# Reshaping a minibinder against NlpE

The binder covers a patch of β-strands and loops on the copper resistance protein NlpE from Bacteroidales, where prolines and hydrophobic side chains lie among charged ones.

Target sequence: MTSPLASGMDSIAGTYCGVLPPDVETTLTLNADGTYLLIQTFKEKQNEQERLRGTFQVLDYNILMLVHPSSGEHTFYKVKDANHIILIDSFGNEPKKENRDNYALIKK

Starting 77-residue minibinder: QEKIRTFRLKITPDVSERVLKSFLQVIDDFGFKFKPGKKELVVRASQNYLWVILRKFGRFNEGIKNLYEQALEQIKQ

Computed backbone of the complex, before any changes:
């Protein structure tokens, strides 16, 4: 028998890609053990790349809370379906519908 | 708990209008309020969200980095 939490993490685990404002190429890998790897490429800064490794928690079955490894800052995503997560604010609010797709990361 | 507060940020001549416009679009997309001006930007938003977003945008422009530093100072109060 699998626990609901372990099953939820397996369905969420994966690599999600997109371009987040301001034009930052983003690759977020979520691991089943509750860790993440974030790679962001800043094309306007001569393709400067940042790599961050941290932990995340799943809240309310579909909210991901990522914790920055050094600062402790929280970044939140909502799981929309099996292949899509979107950036949300700390209150759980999604961006306005007309521009929501600019905040999506798509599972590869 | 995160709280909503008002930030009054002095705009200096070295603020990139293009970077600022992109930042304000993000603020608008999340339903936060702002009042733009030539010398002052007033933003009503969640404290942590505004600070983090300004920090990220400050990587692109020293004028925006100054806005981040002002916001951080106001958060300490």
């Amino acid at each position: 028998m699998t626990s609901p939490l372990a099953s939820g993490m397996d369905s969420i685990a994966g690599t999600y890609c997109g371009v987040l404002p301001p034009d930052v190429e983003t690759t977020l890998t979520l691991n089943a053990d509750g860790t993440y790897l974030l790679i962001q490429t800043f094309k306007e800064k001569q393709n400067e790349q940042e790599r961050l490794r941290g932990t995340f928690q799943v809240l309310d079955y579909n909210i991901l809370m990522l914790v920055h490894p050094s600062s402790g800052e929280h970044t939140f995503y909502k799981v929309k379906d099996a292949n899509h997560i979107i950036l949300i604010d700390s209150f759980g609010n999604e961006p306005k519908k007309e521009n929501r797709d600019n905040y999506a990361l798509i599972k590869k | 708990q995160e709280k909503i507060r008002t930030f009054r940020l002095k705009i200096t001549p070295d603020v990139s209008e293009r970077v600022l416009k992109s930042f304000l679009q993000v603020i608008d997309d999340f339903g936060f309020k702002f009042k733009p001006g030539k010398k002052e930007l007033v933003v009503r938003a969640s404290q942590n969200y505004l600070w983090v977003i300004l920090r990220k945008f400050g990587r692109f422009n020293e004028g925006i980095k100054n806005l981040y530093e002002q916001a951080l100072e106001q958060i300490k109060q």

All structures are computed, and each outcome reflects how a prediction model rates the variant's interface, not a measurement. Every step mutates the current lead, the best binder so far, and is compared with it.

## Step 1

Problem: What does V26→Y do in helix 1?

Solution: It is predicted to be tolerated. Valine rests against target P21; tyrosine also reaches L87 and Y103, but contacts with target F91 and E48 are lost elsewhere. The starting design remains the lead.

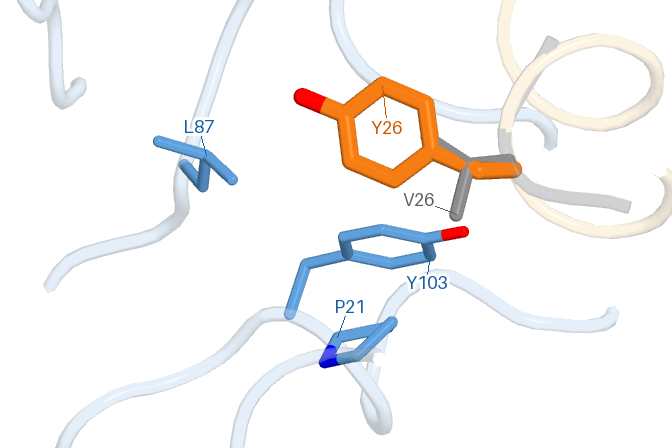
V26→Y, with the old side chain gray, the new one orange, and target P21, L87 and Y103 blue. Throughout, dashed lines are the polar contacts of just the one model drawn; the text goes by what most predictions agree on, which may be fewer bonds.

## Step 2

Problem: How does E2→D/D29→A/F30→W fare, spanning the N-terminal loop and helix 1?

Solution: Predicted affinity falls sharply, and the set is dropped. No reliable binding arrangement emerges. Alanine cannot make D29's side-chain hydrogen bonds to target N99 and Y103, and tryptophan may crowd F30's site, but no mutation can be blamed individually.

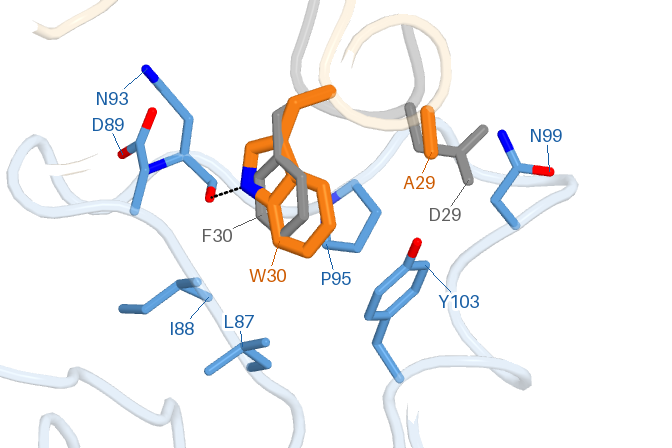
F30→W and D29→A with target L87, P95, N99 and Y103.

## Step 3

Problem: What if helix 1 gains a hydroxyl through F30→Y?

Solution: Predicted binding is about the same, so F30 stays. Tyrosine retains packing against target L87, I88, E94, P95 and Y103, loses D89, and hydrogen-bonds to the L87 backbone.

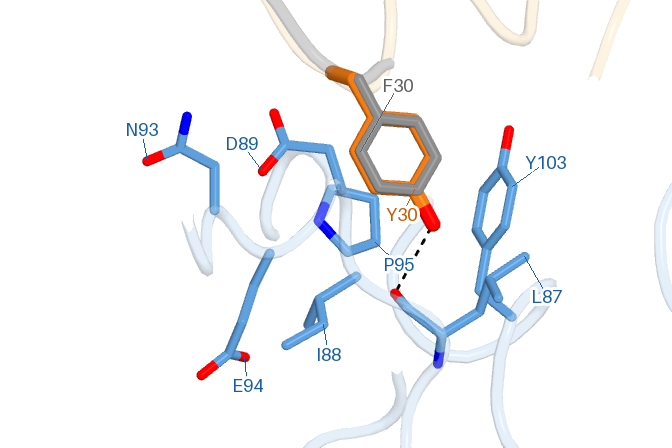
F30→Y among target L87, I88, P95 and Y103.

## Step 4

Problem: Does lengthening a helix 1 acid with D28→E matter?

Solution: Predicted affinity holds level, and the lead stands. Either acid forms a salt bridge with target K96, although glutamate gives up a backbone hydrogen bond to that lysine.

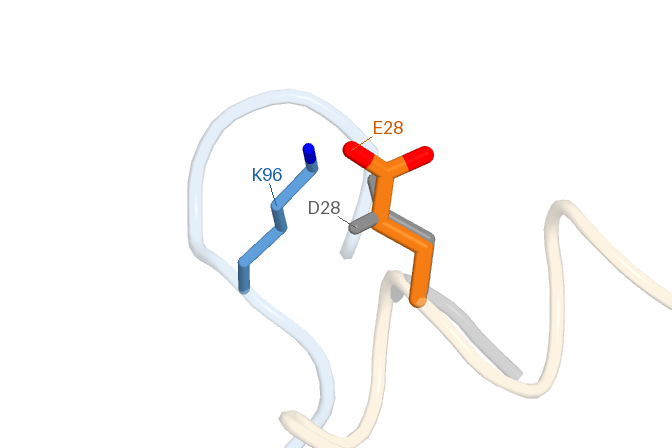
D28→E beside target K96.

## Step 5

Problem: How does helix 2 take V52→M?

Solution: The modelled interface is essentially unchanged, and valine stays. Both side chains lie against target E73, and the longer methionine finds no additional partner.

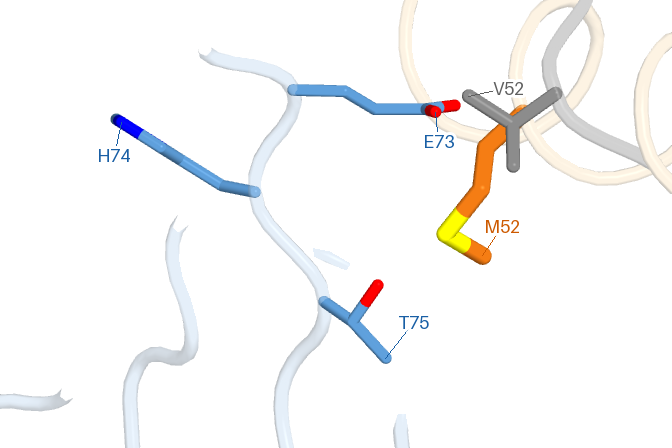
V52→M near target E73, H74 and T75.

## Step 6

Problem: What follows from exchanging aromatics in helix 2 with W51→Y?

Solution: The swap is predicted to be tolerated but is not kept. Tyrosine preserves tryptophan's packing against target E73 and adds a hydrogen bond to it, without evident benefit.

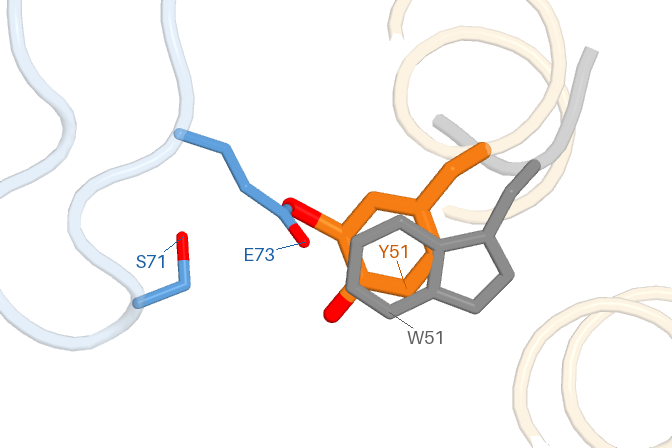
W51→Y with target S71 and E73.

## Step 7

Problem: What happens when R55→Y removes a charge from helix 2?

Solution: Predicted binding hardly moves, leaving R55 in place. The salt bridge to target E73 disappears while packing against it persists. A new hydrogen bond from binder K56 to target T75 may compensate.

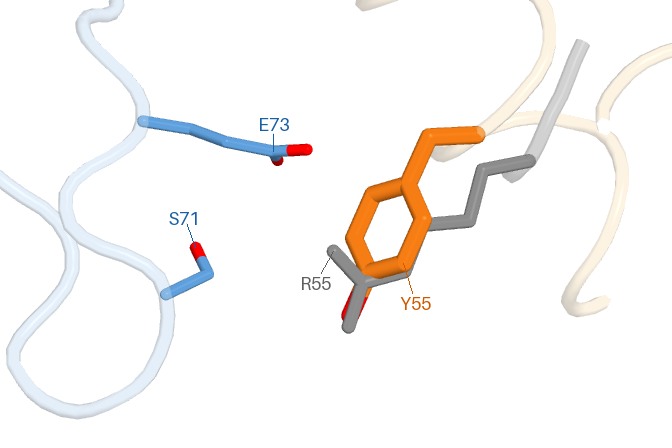
R55→Y beside target S71 and E73.

## Step 8

Problem: What is the effect of F30→D in helix 1?

Solution: It is predicted to be severely damaging and is discarded. The binder can no longer be placed with confidence. A short, charged side chain probably cannot replace the ring's hydrophobic packing among target L87, I88, P95 and Y103, and nearby D89 and E94 may repel it.

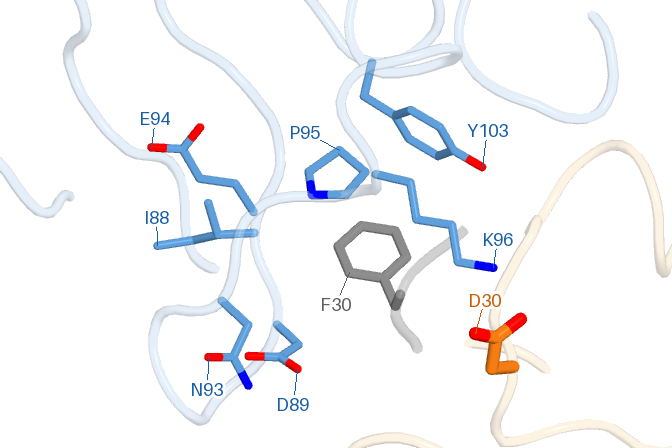
F30→D laid onto the earlier design's pose, with target I88, D89, E94 and Y103.

## Step 9

Problem: What does E2→D do alone in the N-terminal loop?

Solution: Predicted affinity rises, making this the current lead. Aspartate keeps glutamate's contacts with target S90 and F91 and adds a hydrogen bond to S90, as does binder S46. The shorter acid seems to position its carboxylate better against this loop.

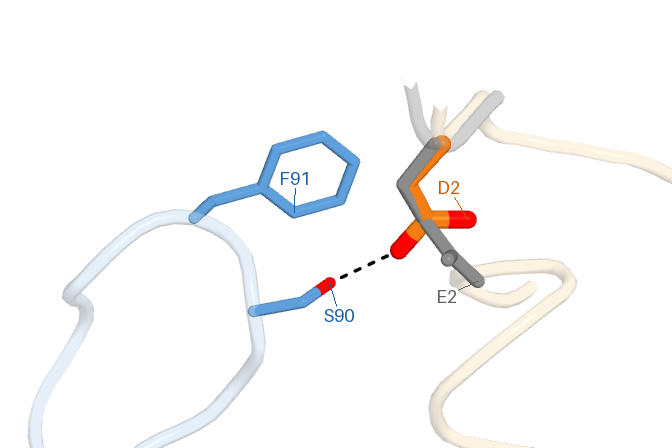
E2→D with target S90 and F91.

## Step 10

Problem: How does the complex respond to F60→V in helix 2?

Solution: The modelled interface improves, and V60 is carried forward. Phenylalanine touches target P22, V24, F42, E44 and K45, whereas valine here retains only P22. Elsewhere, binder V26 reaches target Y103 and binder N48 hydrogen-bonds to the backbone of target H74, so reduced bulk may let the binder settle differently.

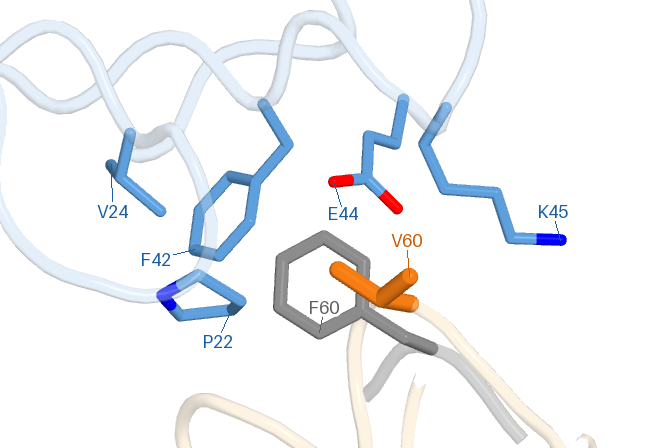
F60→V among target P22, V24, F42, E44 and K45.

## Step 11

Problem: What if Y49→F removes a hydroxyl from helix 2?

Solution: Predicted binding is stronger, and F49 joins the lead. Both rings sit against target D89. Binder N48 gains packing with target H74 while some packing with target F91 is lost, so the contacts offer no clear explanation.

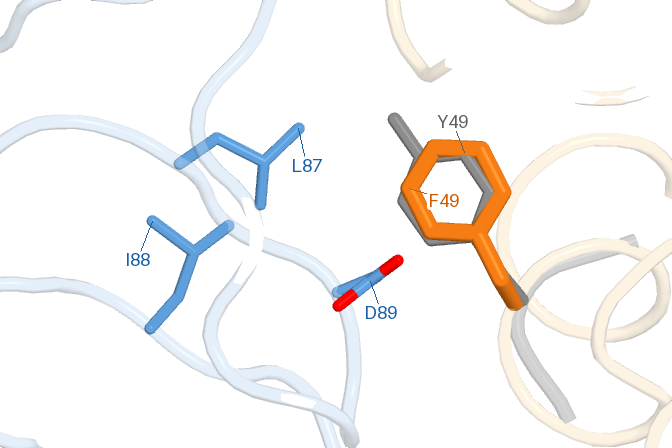
Y49→F near target L87, I88 and D89.

## Step 12

Problem: Does S22→G in helix 1 make a difference?

Solution: It is predicted to be tolerated, and serine stays. Serine only grazes target P22 and glycine has no consistent partner, suggesting that this position contributes little.

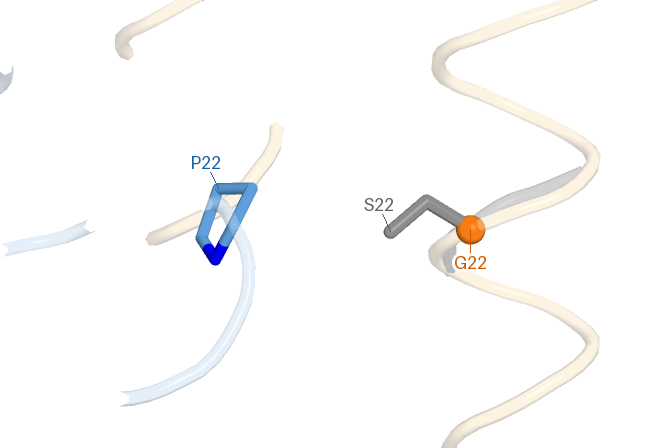
S22→G beside target P22.

## Step 13

Problem: What comes of enlarging a helix 1 side chain with V19→L?

Solution: Predicted affinity is much the same, so the lead holds. Valine brushes target E44; leucine extends toward P22 as well but packs firmly against neither.

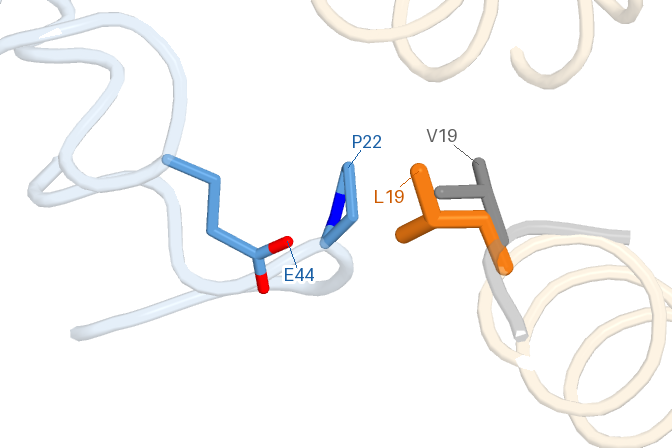
V19→L with target P22 and E44.

## Step 14

Problem: How does F57→G/R59→M/V60→F play out in helix 2?

Solution: The modelled interface deteriorates greatly, and the set is rejected. Glycine abandons F57's packing against target P21 and P22 and may loosen the helix. Methionine still meets target F42 and E50 but lacks arginine's salt bridges to E48 and E50. Restoring F60 reverses step 10. Their shares of the loss cannot be separated.

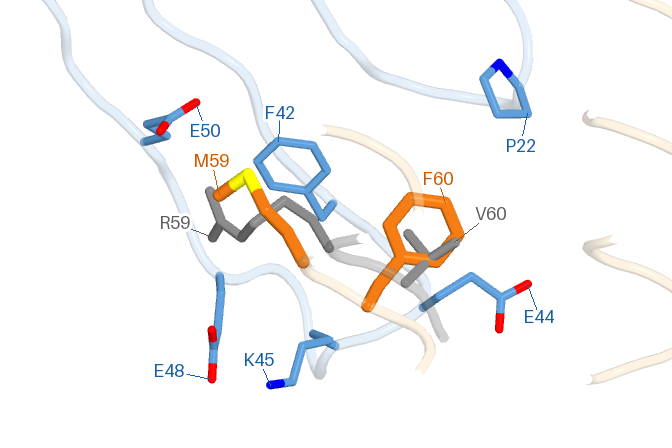
V60→F and R59→M with target F42, K45, E48 and E50.

## Step 15

Problem: How does F30→Y behave in the current lead?

Solution: Predicted binding is again level, and F30 remains. Tyrosine matches phenylalanine's packing and adds its hydrogen bond to the target L87 backbone, while binder K56 loses one to the target P21 backbone.

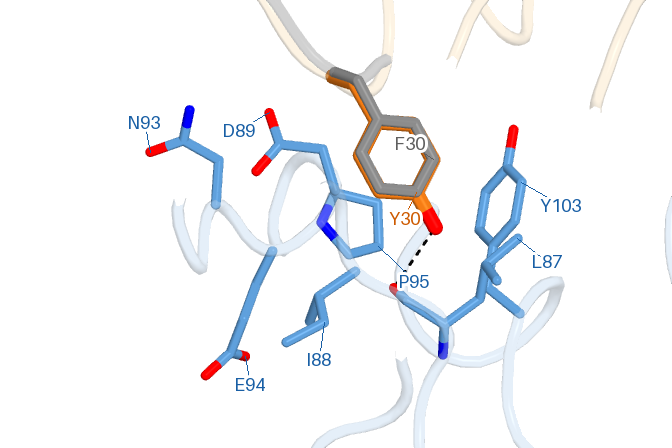
F30→Y with target L87, I88, E94, P95 and Y103.

## Step 16

Problem: What does K56→I change in helix 2?

Solution: The mutation is predicted to be tolerated but is not adopted. Lysine hydrogen-bonds to the target P21 backbone and leans on P22 and V24. Isoleucine merely skims that patch, so lysine's contacts appear dispensable.

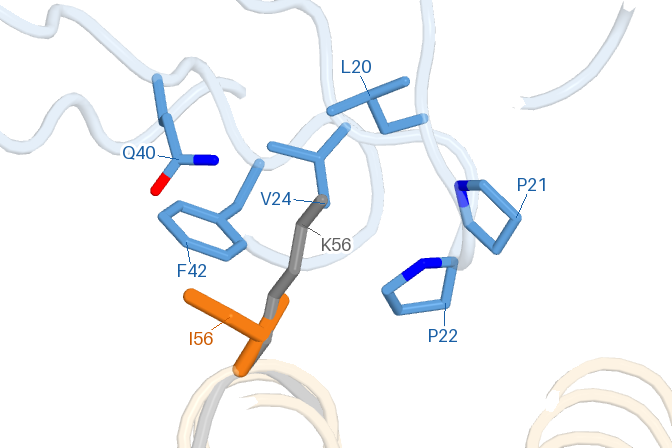
K56→I near target P21, P22, V24, Q40 and F42.

## Step 17

Problem: What if F30→R brings a positive charge to helix 1?

Solution: Predicted binding is weaker, and the lead keeps phenylalanine. Like tyrosine, arginine hydrogen-bonds to the target L87 backbone, but it packs only against P95 and Y103, losing L87, I88 and E94. A flexible, charged chain apparently fills this site less well than a ring.

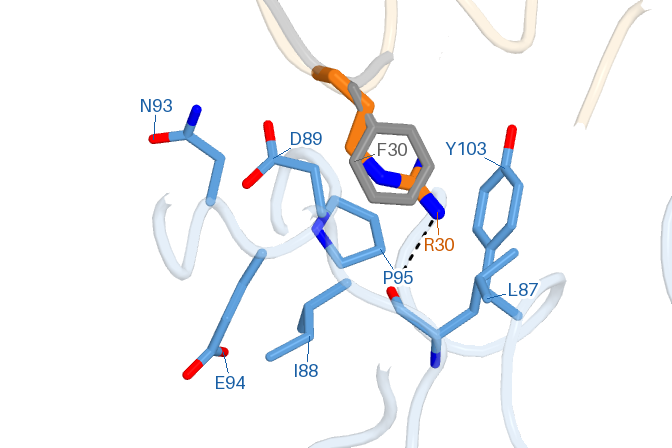
F30→R among target L87, I88, E94, P95 and Y103.

## Step 18

Problem: What results from F30→N/R55→I/F57→I across helices 1 and 2?

Solution: The combination is predicted to destabilize the complex severely and is set aside. No dependable pose is found. It removes the rings facing the target's L87 and P21 patches, along with the charge paired with target E73. Steps 8 and 17 make position 30 a plausible contributor, though it is not isolated here.

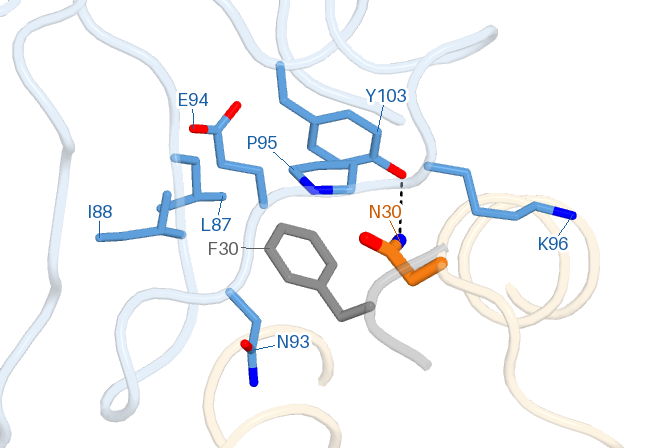
F30→N with target L87, I88, P95 and Y103.

## Step 19

Problem: How does F30→Y/F32→Y/K56→V fare across helix 1, the following loop and helix 2?

Solution: Together they are predicted to be advantageous, and all enter the lead. Y30 keeps the ring packing and hydrogen-bonds to the target L87 backbone. Y32 trades packing against target D89 for a hydrogen bond, while V56 only skims the target P21 region that lysine engages. Binder Y68 also gains a hydrogen bond to target E73. F30→Y alone is neutral, and no single mutation can claim the gain.

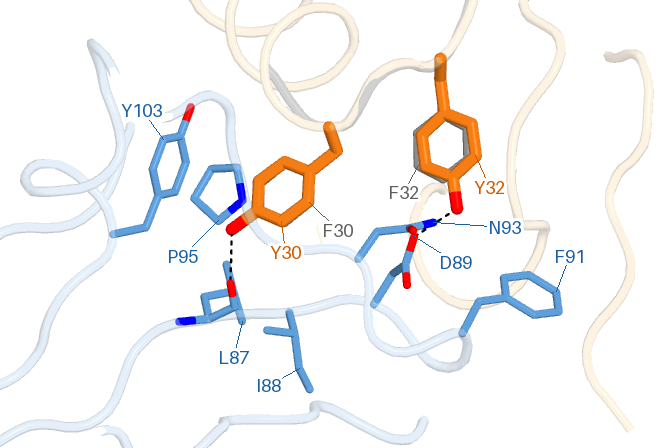
F30→Y and F32→Y with target L87, D89, P95 and Y103.

## The best design

The step 19 design carries E2→D/F30→Y/F32→Y/Y49→F/K56→V/F60→V. Its interface is modelled with confidence, and its predicted binding is far stronger than the starting design's.

Its sequence: QDKIRTFRLKITPDVSERVLKSFLQVIDDYGYKFKPGKKELVVRASQNFLWVILRVFGRVNEGIKNLYEQALEQIKQ

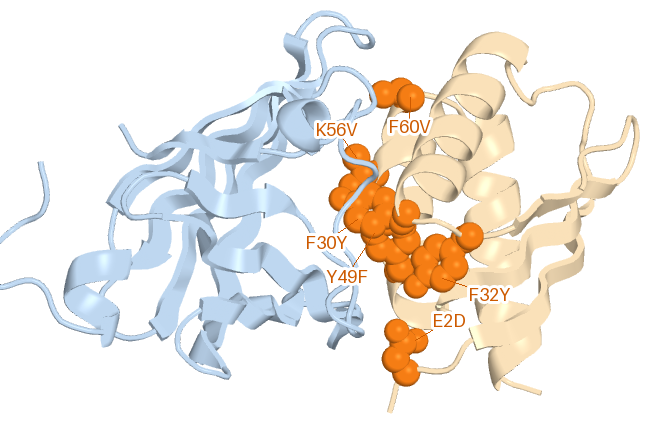
The whole complex, with the target pale blue, the binder pale orange, and side chains that differ from the start as orange spheres.

## What this target wants

The predictions favor phenylalanine or tyrosine at binder position 30, seated among target L87, I88, E94, P95 and Y103. Around it, the best design places an acid at 28 against target K96, aspartate at 29 against target N99 and Y103, and a tyrosine hydroxyl at 32 against target D89. A short acid at position 2 suits target S90.

In helix 2, the predictions prefer phenylalanine to tyrosine at 49 and compact valine to phenylalanine at 60. They also support keeping F57 against target P21 and P22, and R59 paired with target E48 and E50, although that evidence comes only from combined mutations. Binder positions 19, 22, 26, 28, 51, 52, 55 and 56 each accept the single substitution tried.

The changes to avoid are a charged residue at 30 and the removal of several anchoring side chains at once. Extra contacts alone do not ensure higher predicted affinity.